# Shaping a helical minibinder against a lipocalin-like domain

A tyrosine sits beside a cysteine in one loop of our target, a lipocalin-like domain-containing protein from Flavobacteriales. The surrounding site includes strands bearing leucines and glutamates, a helical glutamine and a loop with a proline. Facing it is a 67-residue minibinder, which makes contact through two helices.

Target sequence: MKKLNILLVVLITLLSCSSNNESPLINYEGKWVLTQMRESIPNSETTGSEMEWQEFYILNADGTFKKSRERNGIITELFGTYTLLSSSNENLLELTYNSESDIIGSCYSNLNEGMYFQSENILFSNWEQCDGPGLKYKKVN

Starting binder: DRWIIRILIRIIERQIEILERIIRRLREQLKGVSDPEERHRIIRQLRELAKIRRRYRYIVIRLERRL

Folding the sequences together gives this model.
Amino acid sequence: MKKLNILLVVLITLLSCSSNNESPLINYEGKWVLTQMRESIPNSETTGSEMEWQEFYILNADGTFKKSRERNGIITELFGTYTLLSSSNENLLELTYNSESDIIGSCYSNLNEGMYFQSENILFSNWEQCDGPGLKYKKVN
Amino acid sequence: DRWIIRILIRIIERQIEILERIIRRLREQLKGVSDPEERHRIIRQLRELAKIRRRYRYIVIRLERRL
Repeated sequence: MKKLNILLVVLITLLSCSSNNESPLINYEGKWVLTQMRESIPNSETTGSEMEWQEFYILNADGTFKKSRERNGIITELFGTYTLLSSSNENLLELTYNSESDIIGSCYSNLNEGMYFQSENILFSNWEQCDGPGLKYKKVN
Repeated sequence: DRWIIRILIRIIERQIEILERIIRRLREQLKGVSDPEERHRIIRQLRELAKIRRRYRYIVIRLERRL
């Protein structure tokens, strides 16, 4: 008789459904400011006014975003939509831009940029893995 | 002693070359992937390889300073 096996399967299913502990309930919306840059050579980290440019993202509750970069006194702003993913215990961010621009740090040579959250308040760009700079962002108020 | 250090540097530089070939292959593979989860999986692999390469580069620098 399969009654015991069926009961065990039902119990396992119920436990799985109730234990949906996807990523800490991180509030991703808000402003994410670039706080550190790193180049490929050792001891190349820069912060604050020493960074080659200043930059932030605004992630909106409706799934849209803004990216703003200030470099040499020129402000460039881009817009798009984002999606959140969870994979292998990582919280991931996939940005899709509305238009092409030199400030998109994409590994894909297209309108997409991938990023990952190291914690609820720390975000990194994947661009470093594709010959881009290392870019670390912190969430602000 | 110096010629032993030079042999060690050459060995590690060969390992760096191997890592760079693997990294290039993964970067080329990444260009053909449209699934975001697969993209991030390959990016994780690239992150781990980059850590190893950075460590090897530090070791080479330290060995070169002993010449």

Nothing here is measured: every structure and outcome comes from computational prediction. Each variant makes one or two swaps in the binder and is compared with the template, the best design so far.

## 1. R54Q

Modeling suggests that with R54Q the binder roughly retains its affinity. Binder R54 forms a salt bridge with target E45 but lies near the like charge of target R38. Glutamine only grazes target S40. Losing an attraction and a repulsion together may balance out. The template keeps R54.

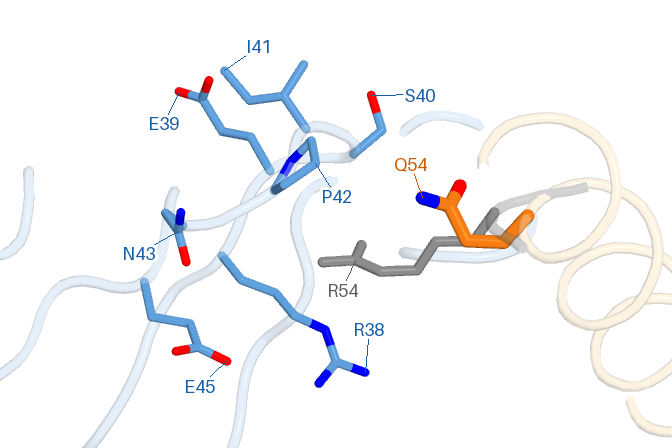
R54Q near target R38, S40 and E45, with the old side chain gray, the new one orange and target residues blue. These views use one predicted model apiece and draw its polar contacts as dashes; the text counts only contacts that most of the models share.

## 2. H40V

For H40V, predicted affinity is down. Binder H40 rests against target L92 and hydrogen-bonds to target E94. Valine is shorter and has no polar group, so it plausibly fills neither role, although the variant cannot be placed reliably enough to check. H40 stays.

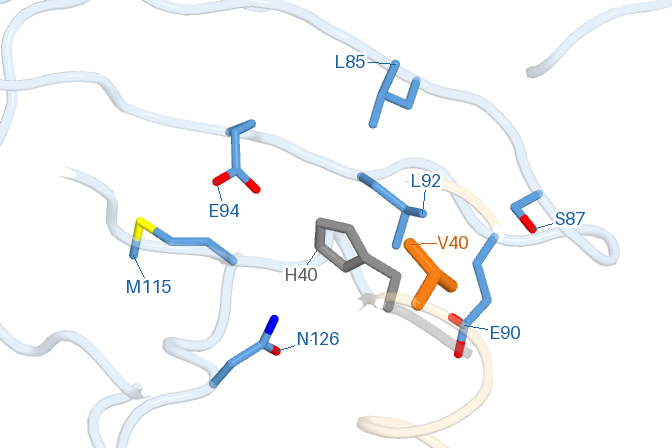
H40V laid onto the earlier pose, near target L92 and E94.

## 3. R27K/L30F

With R27K/L30F, expected affinity is severely compromised. Binder R27 hydrogen-bonds to the backbone of target Q129, touches C130 and pairs with D131, while binder L30 lies against target C107 and Y108. Lysine keeps the charge but changes the bonding geometry, and phenylalanine adds bulk. No dependable pose emerges, and either swap could be responsible. Both are dropped.

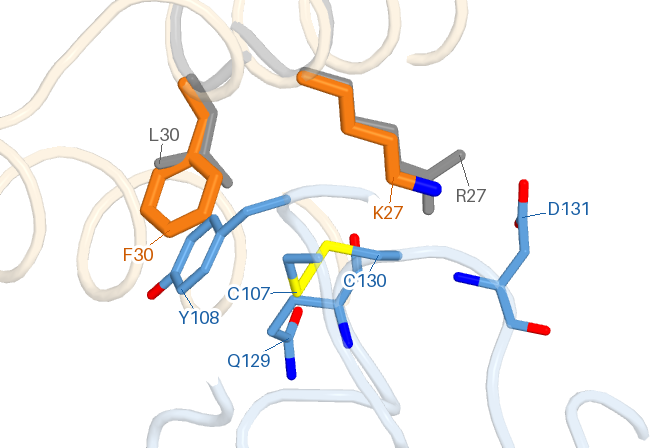
R27K/L30F laid onto the earlier pose, near target Y108, Q129 and D131.

## 4. R27L/L30H

Given R27L/L30H, predicted binding drops sharply. Leucine cannot supply binder R27's hydrogen bond or salt bridge, and histidine brings a polar ring to where binder L30 meets target C107 and Y108. Both changes could hurt, but the pose is uncertain and their effects cannot be separated. The template stands.

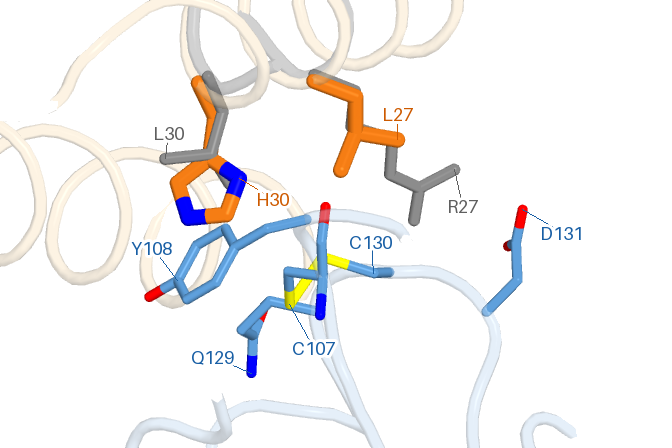
R27L/L30H laid onto the earlier pose, near target C107, Y108 and Q129.

## 5. R39N/R44Q

Computed against the template, R39N/R44Q is strongly negative for binding. Binder R39 pairs with target E94 and leans on Y108, and binder R44 pairs with target E90. The neutral amides remove positive charge opposite an acidic surface, a likely reason that no convincing pose is found. We cannot apportion the loss, and neither swap is kept.

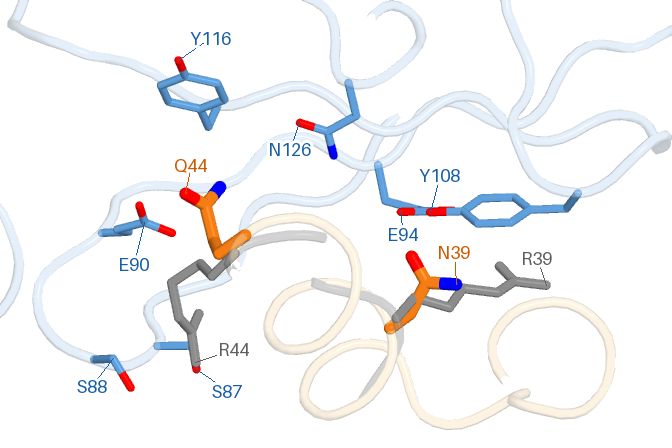
R39N/R44Q laid onto the earlier pose, near target E90, E94 and Y108.

## 6. L30Q

If L30Q is applied, binding is expected to go down. Binder L30 offers a hydrocarbon surface to target C107 and Y108, and a polar amide is probably a poorer partner for them. This is an inference, since the variant's placement is unreliable. L30 remains.

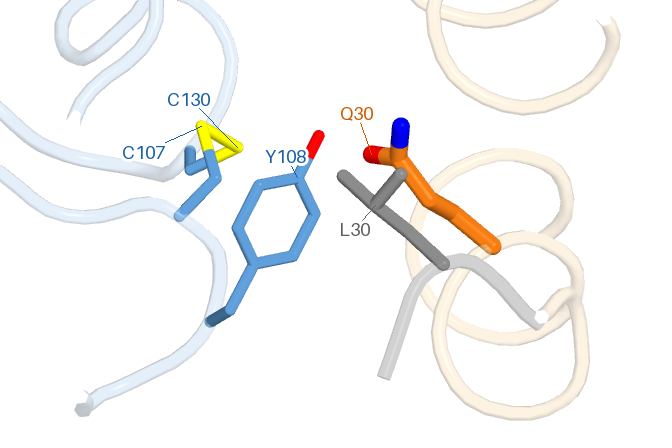
L30Q beside target C107, Y108 and C130.

## 7. R27Q/I43L

Modeling suggests that with R27Q/I43L the binder gains affinity. Binder Q27 preserves the hydrogen bond to the backbone of target Q129, giving up arginine's contacts with C130 and D131. Binder L43 still meets target C107 and N126 but, unlike isoleucine, misses Q129.

Elsewhere, binder E37 reaches target L85, binder R47 gains a hydrogen bond to target N126, and binder R44 loses its salt bridge. The pair may let the helices settle better, though this variant cannot divide the credit. Both swaps enter the template.

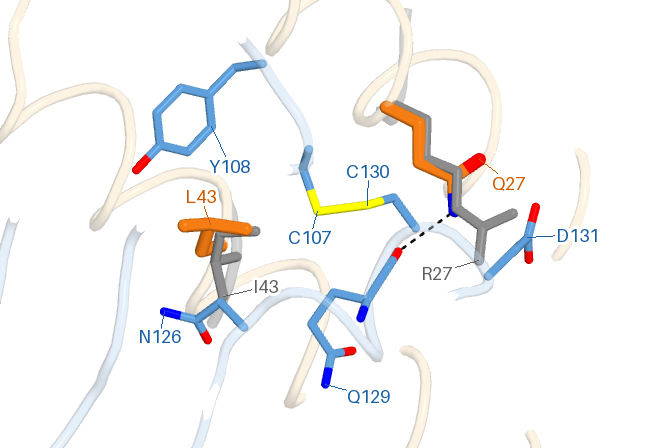
R27Q/I43L among target C107, N126, Q129 and D131.

## 8. L46I

For L46I, predicted affinity is up. Both side chains touch target Q129, so the local contact does not explain the gain. Further along, binder R54 now lies against target R38 and binder R57 against target P42, while binder P36 and E37 lose contacts. Isoleucine's branching near the backbone may subtly reseat the helix. I46 is carried forward.

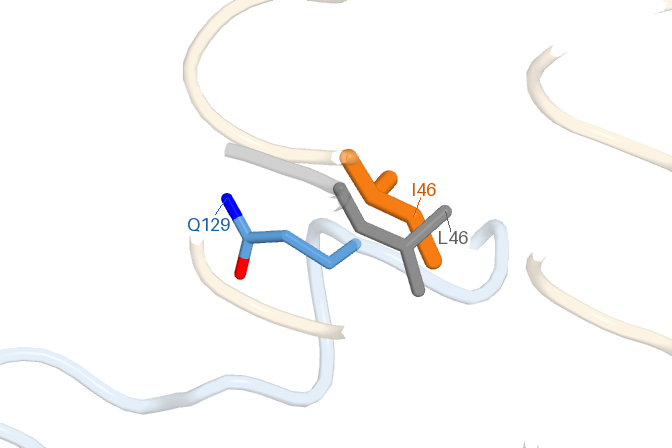
L46I beside target Q129.

## 9. R39L/R47N

With R39L/R47N, expected affinity is badly compromised, and the pose is unresolved. Leucine cannot reproduce binder R39's salt bridge to target E94. Asparagine lacks the charge and reach with which binder R47 pairs with target E90, bonds to N126 and lies along Y116 and Q129. Either loss could matter, and the template keeps both arginines.

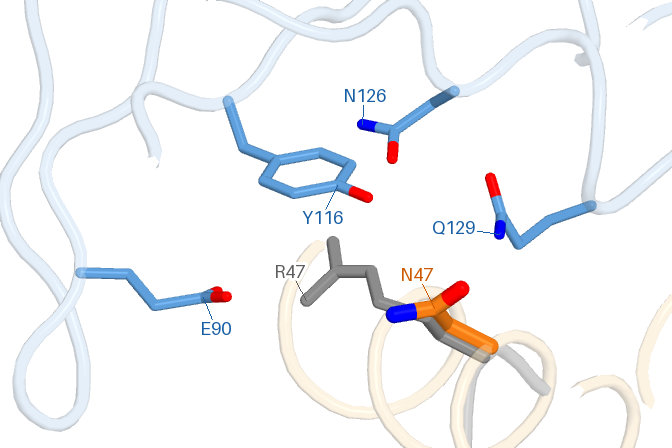
R47N laid onto the earlier pose, near target E90, Y116, N126 and Q129.

## 10. H40F

Given H40F, predicted binding falls steeply. Binder H40 touches target L92 and G114 and hydrogen-bonds to E94. Phenylalanine loses that bond and spreads over target T83 to L85 and L92 to E94 as the pose shifts.

Binder Q27 trades its bond to the target Q129 backbone for contact with C107 and Y108, and binder L43 leaves target C107. The ring seems to find new surface at the expense of the rest of the interface. H40 is retained.

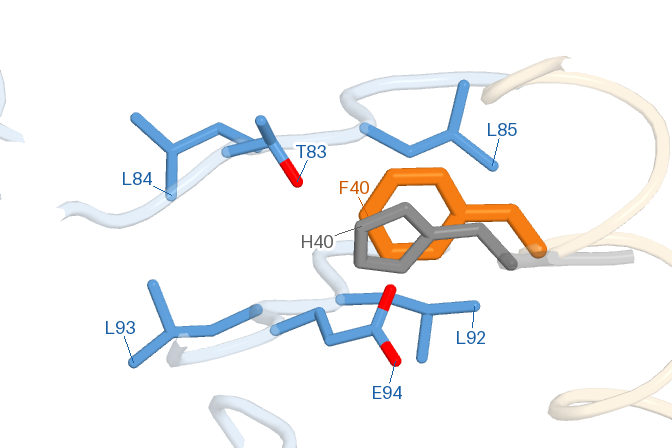
H40F near target L85, L92 and E94, with the old binder laid onto the new pose.

## 11. H40F/I61Y

Computed against the template, H40F/I61Y is negative for binding. Binder F40 takes up the same strand contacts, the pose shifts again, and binder Q27 again loses its hydrogen bond. Binder Y61 touches target P42 just as isoleucine does. The predicted loss is milder than with H40F alone, for reasons the contacts leave unclear. Neither swap is adopted.

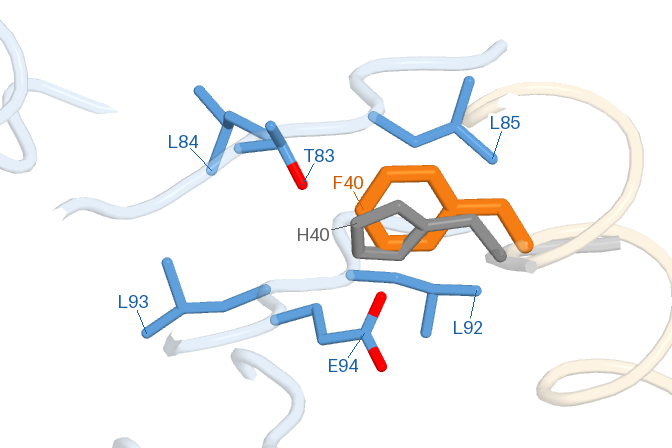
H40F from the double swap, near target L85, L92 and E94, with the old binder laid onto the new pose.

## 12. E37L

If E37L is applied, binding is expected to go up substantially. Binder E37 only brushes target S86, whereas leucine settles against target L85. Replacing a loosely engaged charge with hydrophobic contact probably drives the gain.

Binder Q27 and K31 also reach target Y108, and binder P36 meets target E94. In exchange, binder R39 leaves target Y108 and binder R47 loses its bond to target N126. L37 joins the template.

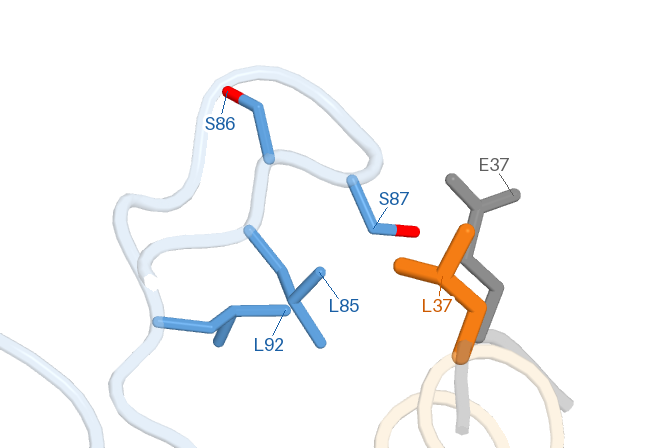
E37L near target L85, S86 and L92.

## 13. Q29E/R39Q

Modeling suggests that with Q29E/R39Q the binder loses affinity. Binder position 29 has no lasting target contact in either form. Binder R39, which in this template hydrogen-bonds to the backbone of target C107, becomes a glutamine that scarcely reaches target E94. Binder Q27 gains a bond to target D131 but leaves Y108.

R39Q is the likelier cause, although the added negative charge at 29 may contribute. The template is unchanged.

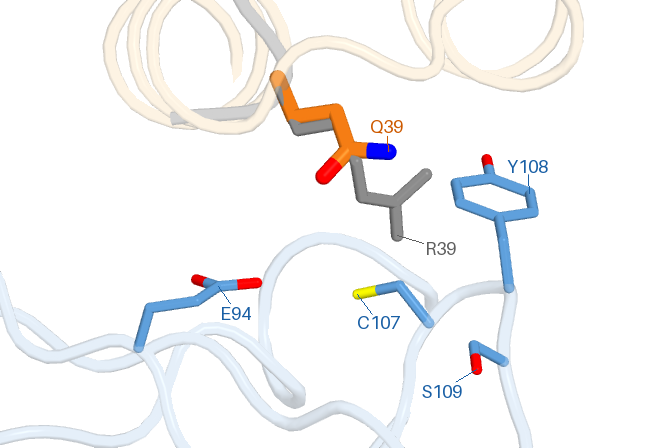
R39Q near target E94, C107 and Y108.

## 14. H40F with L37 present

For H40F on the current template, predicted affinity is about flat. Histidine's hydrogen bonds to target E94 and N126 disappear, but phenylalanine keeps contact with target L92 and G114 and adds L85. Binder R39 returns to target E94 and Y108, while binder Q27 and K31 leave that tyrosine.

Compare variant 10: the templates differ only by E37L, so L37 may hold the helix well enough to accommodate the ring. With no clear gain, H40 stays.

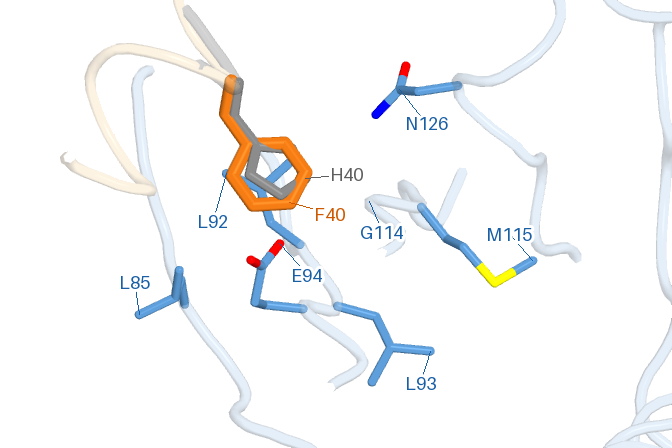
H40F among target L85, L92, E94, G114 and N126.

## 15. Y58D

With Y58D, expected affinity is essentially unaltered. Binder position 58 touches target P42 as either tyrosine or aspartate. Tolerance of so different a side chain suggests that the aromatic ring contributes little here. The template keeps Y58.

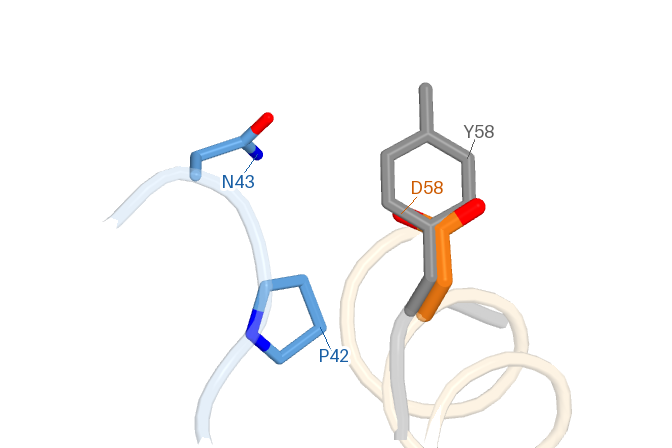
Y58D beside target P42 and N43.

## 16. L30F

Given L30F alone, predicted binding drops. Binder L30 touches target Y108, and phenylalanine reaches C107 as well. However, binder R39 loses its bond to the target C107 backbone, and binder P36 parts from target E94. The larger ring may crowd this loop, which could also account for part of the loss in variant 3. L30 is retained.

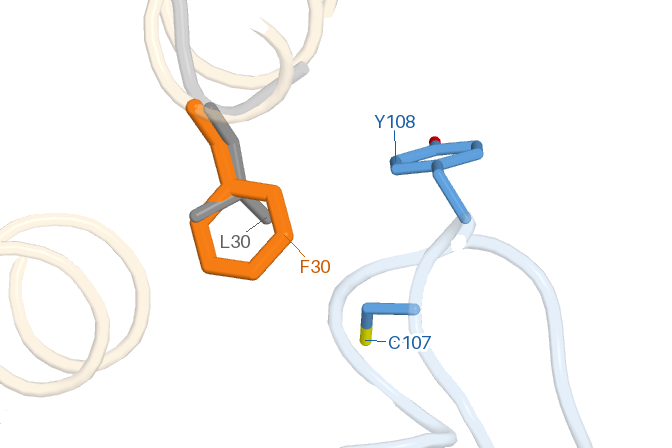
L30F against target C107 and Y108.

## 17. R54S

Computed against the template, R54S is negative for binding. Binder R54 now lies against target R38, hydrogen-bonds to the backbone of target E39, S40 and I41, and pairs with E45. Serine makes no persistent contact, and binder R57 and Y58 lose target P42.

Why is R54Q tolerated in variant 1? The starting arginine lacks these backbone bonds, so there is probably less to lose, and glutamine also reaches further than serine. R54 stays.

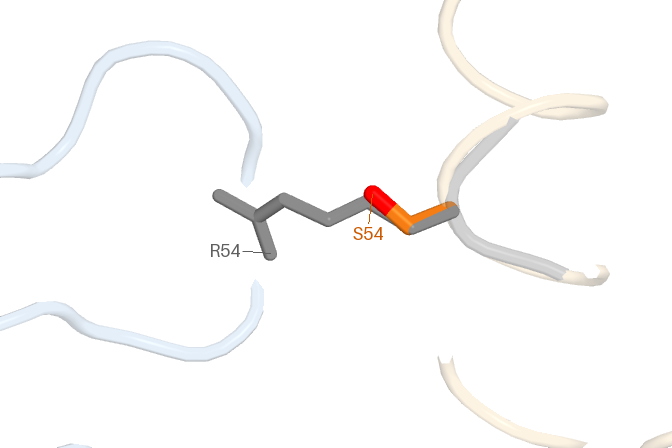
R54S with the old binder laid onto the new pose and no target residue close enough to draw.

## 18. Q27A

If Q27A is applied, binding is expected to go down sharply. Binder Q27 rests on target Y108 and bonds to the backbone of target Q129, and alanine does neither. Binder K31 also leaves the tyrosine, and new contacts from binder R39 and L43 apparently fail to compensate. Arginine and glutamine both make the backbone bond, suggesting a need for a long hydrogen-bond donor. Q27 is kept.

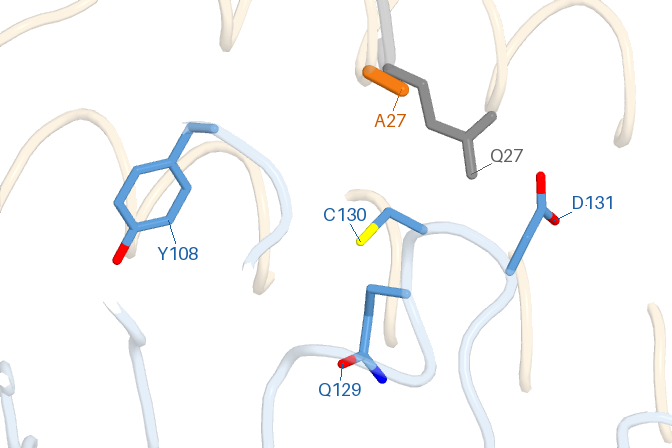
Q27A near target Y108, Q129 and D131.

## 19. L43I

Modeling suggests that with L43I the binder loses affinity. Both side chains meet target C107 and N126, and isoleucine adds Q129, so the contacts do not explain the loss. Leucine's shape may simply fit better. This reversal supports a contribution from I43L in variant 7, albeit on a later template. L43 stays.

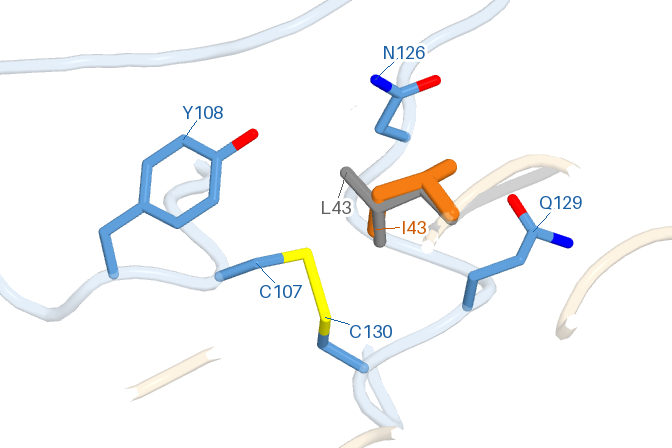
L43I among target C107, N126 and Q129.

## The resulting design

The best design is variant 12, which carries R27Q/E37L/I43L/L46I. It is predicted to bind far better than the starting binder, with a confidently modeled interface.

Final binder: DRWIIRILIRIIERQIEILERIIRRLQEQLKGVSDPLERHRILRQIRELAKIRRRYRYIVIRLERRL

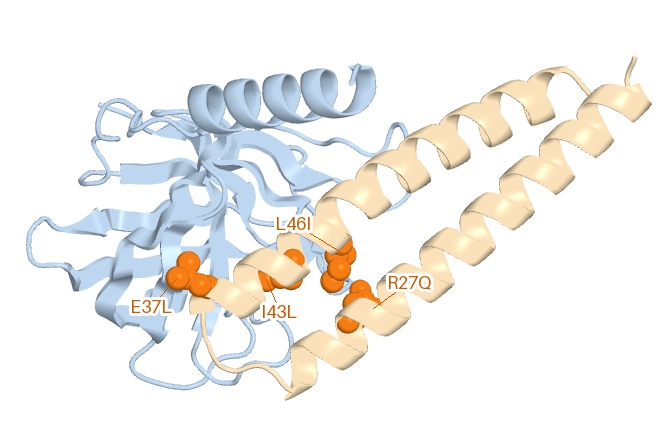
The final complex, with the target pale blue, the binder pale orange and side chains that differ from the start as orange spheres.

## What this target wants

The predictions favor aliphatic side chains of particular shapes: binder L37 against target L85, L30 against target Y108, L43 against target C107 and N126, and I46 against target Q129. Of these, leucine at 37 gives the largest predicted gain from a single swap.

They also favor polar groups that reach the target backbone: binder Q27 to target Q129, R39 to target C107, and R54 to the target loop from E39 to I41. Binder R47 pairs with target E90 and is best preserved, although it and R39 are changed only in double swaps. At binder position 40, histidine combines packing with hydrogen bonds to target E94 and N126. Phenylalanine matches it only with L37 present. Binder position 58 appears permissive.

The models argue against short side chains at binder positions 27, 40 and 54, polar or aromatic replacements at 30, isoleucine at 43, and removing arginines opposite the target's acidic strands. Added contact at one position is often outweighed by losses at others, so judge each swap across the whole interface.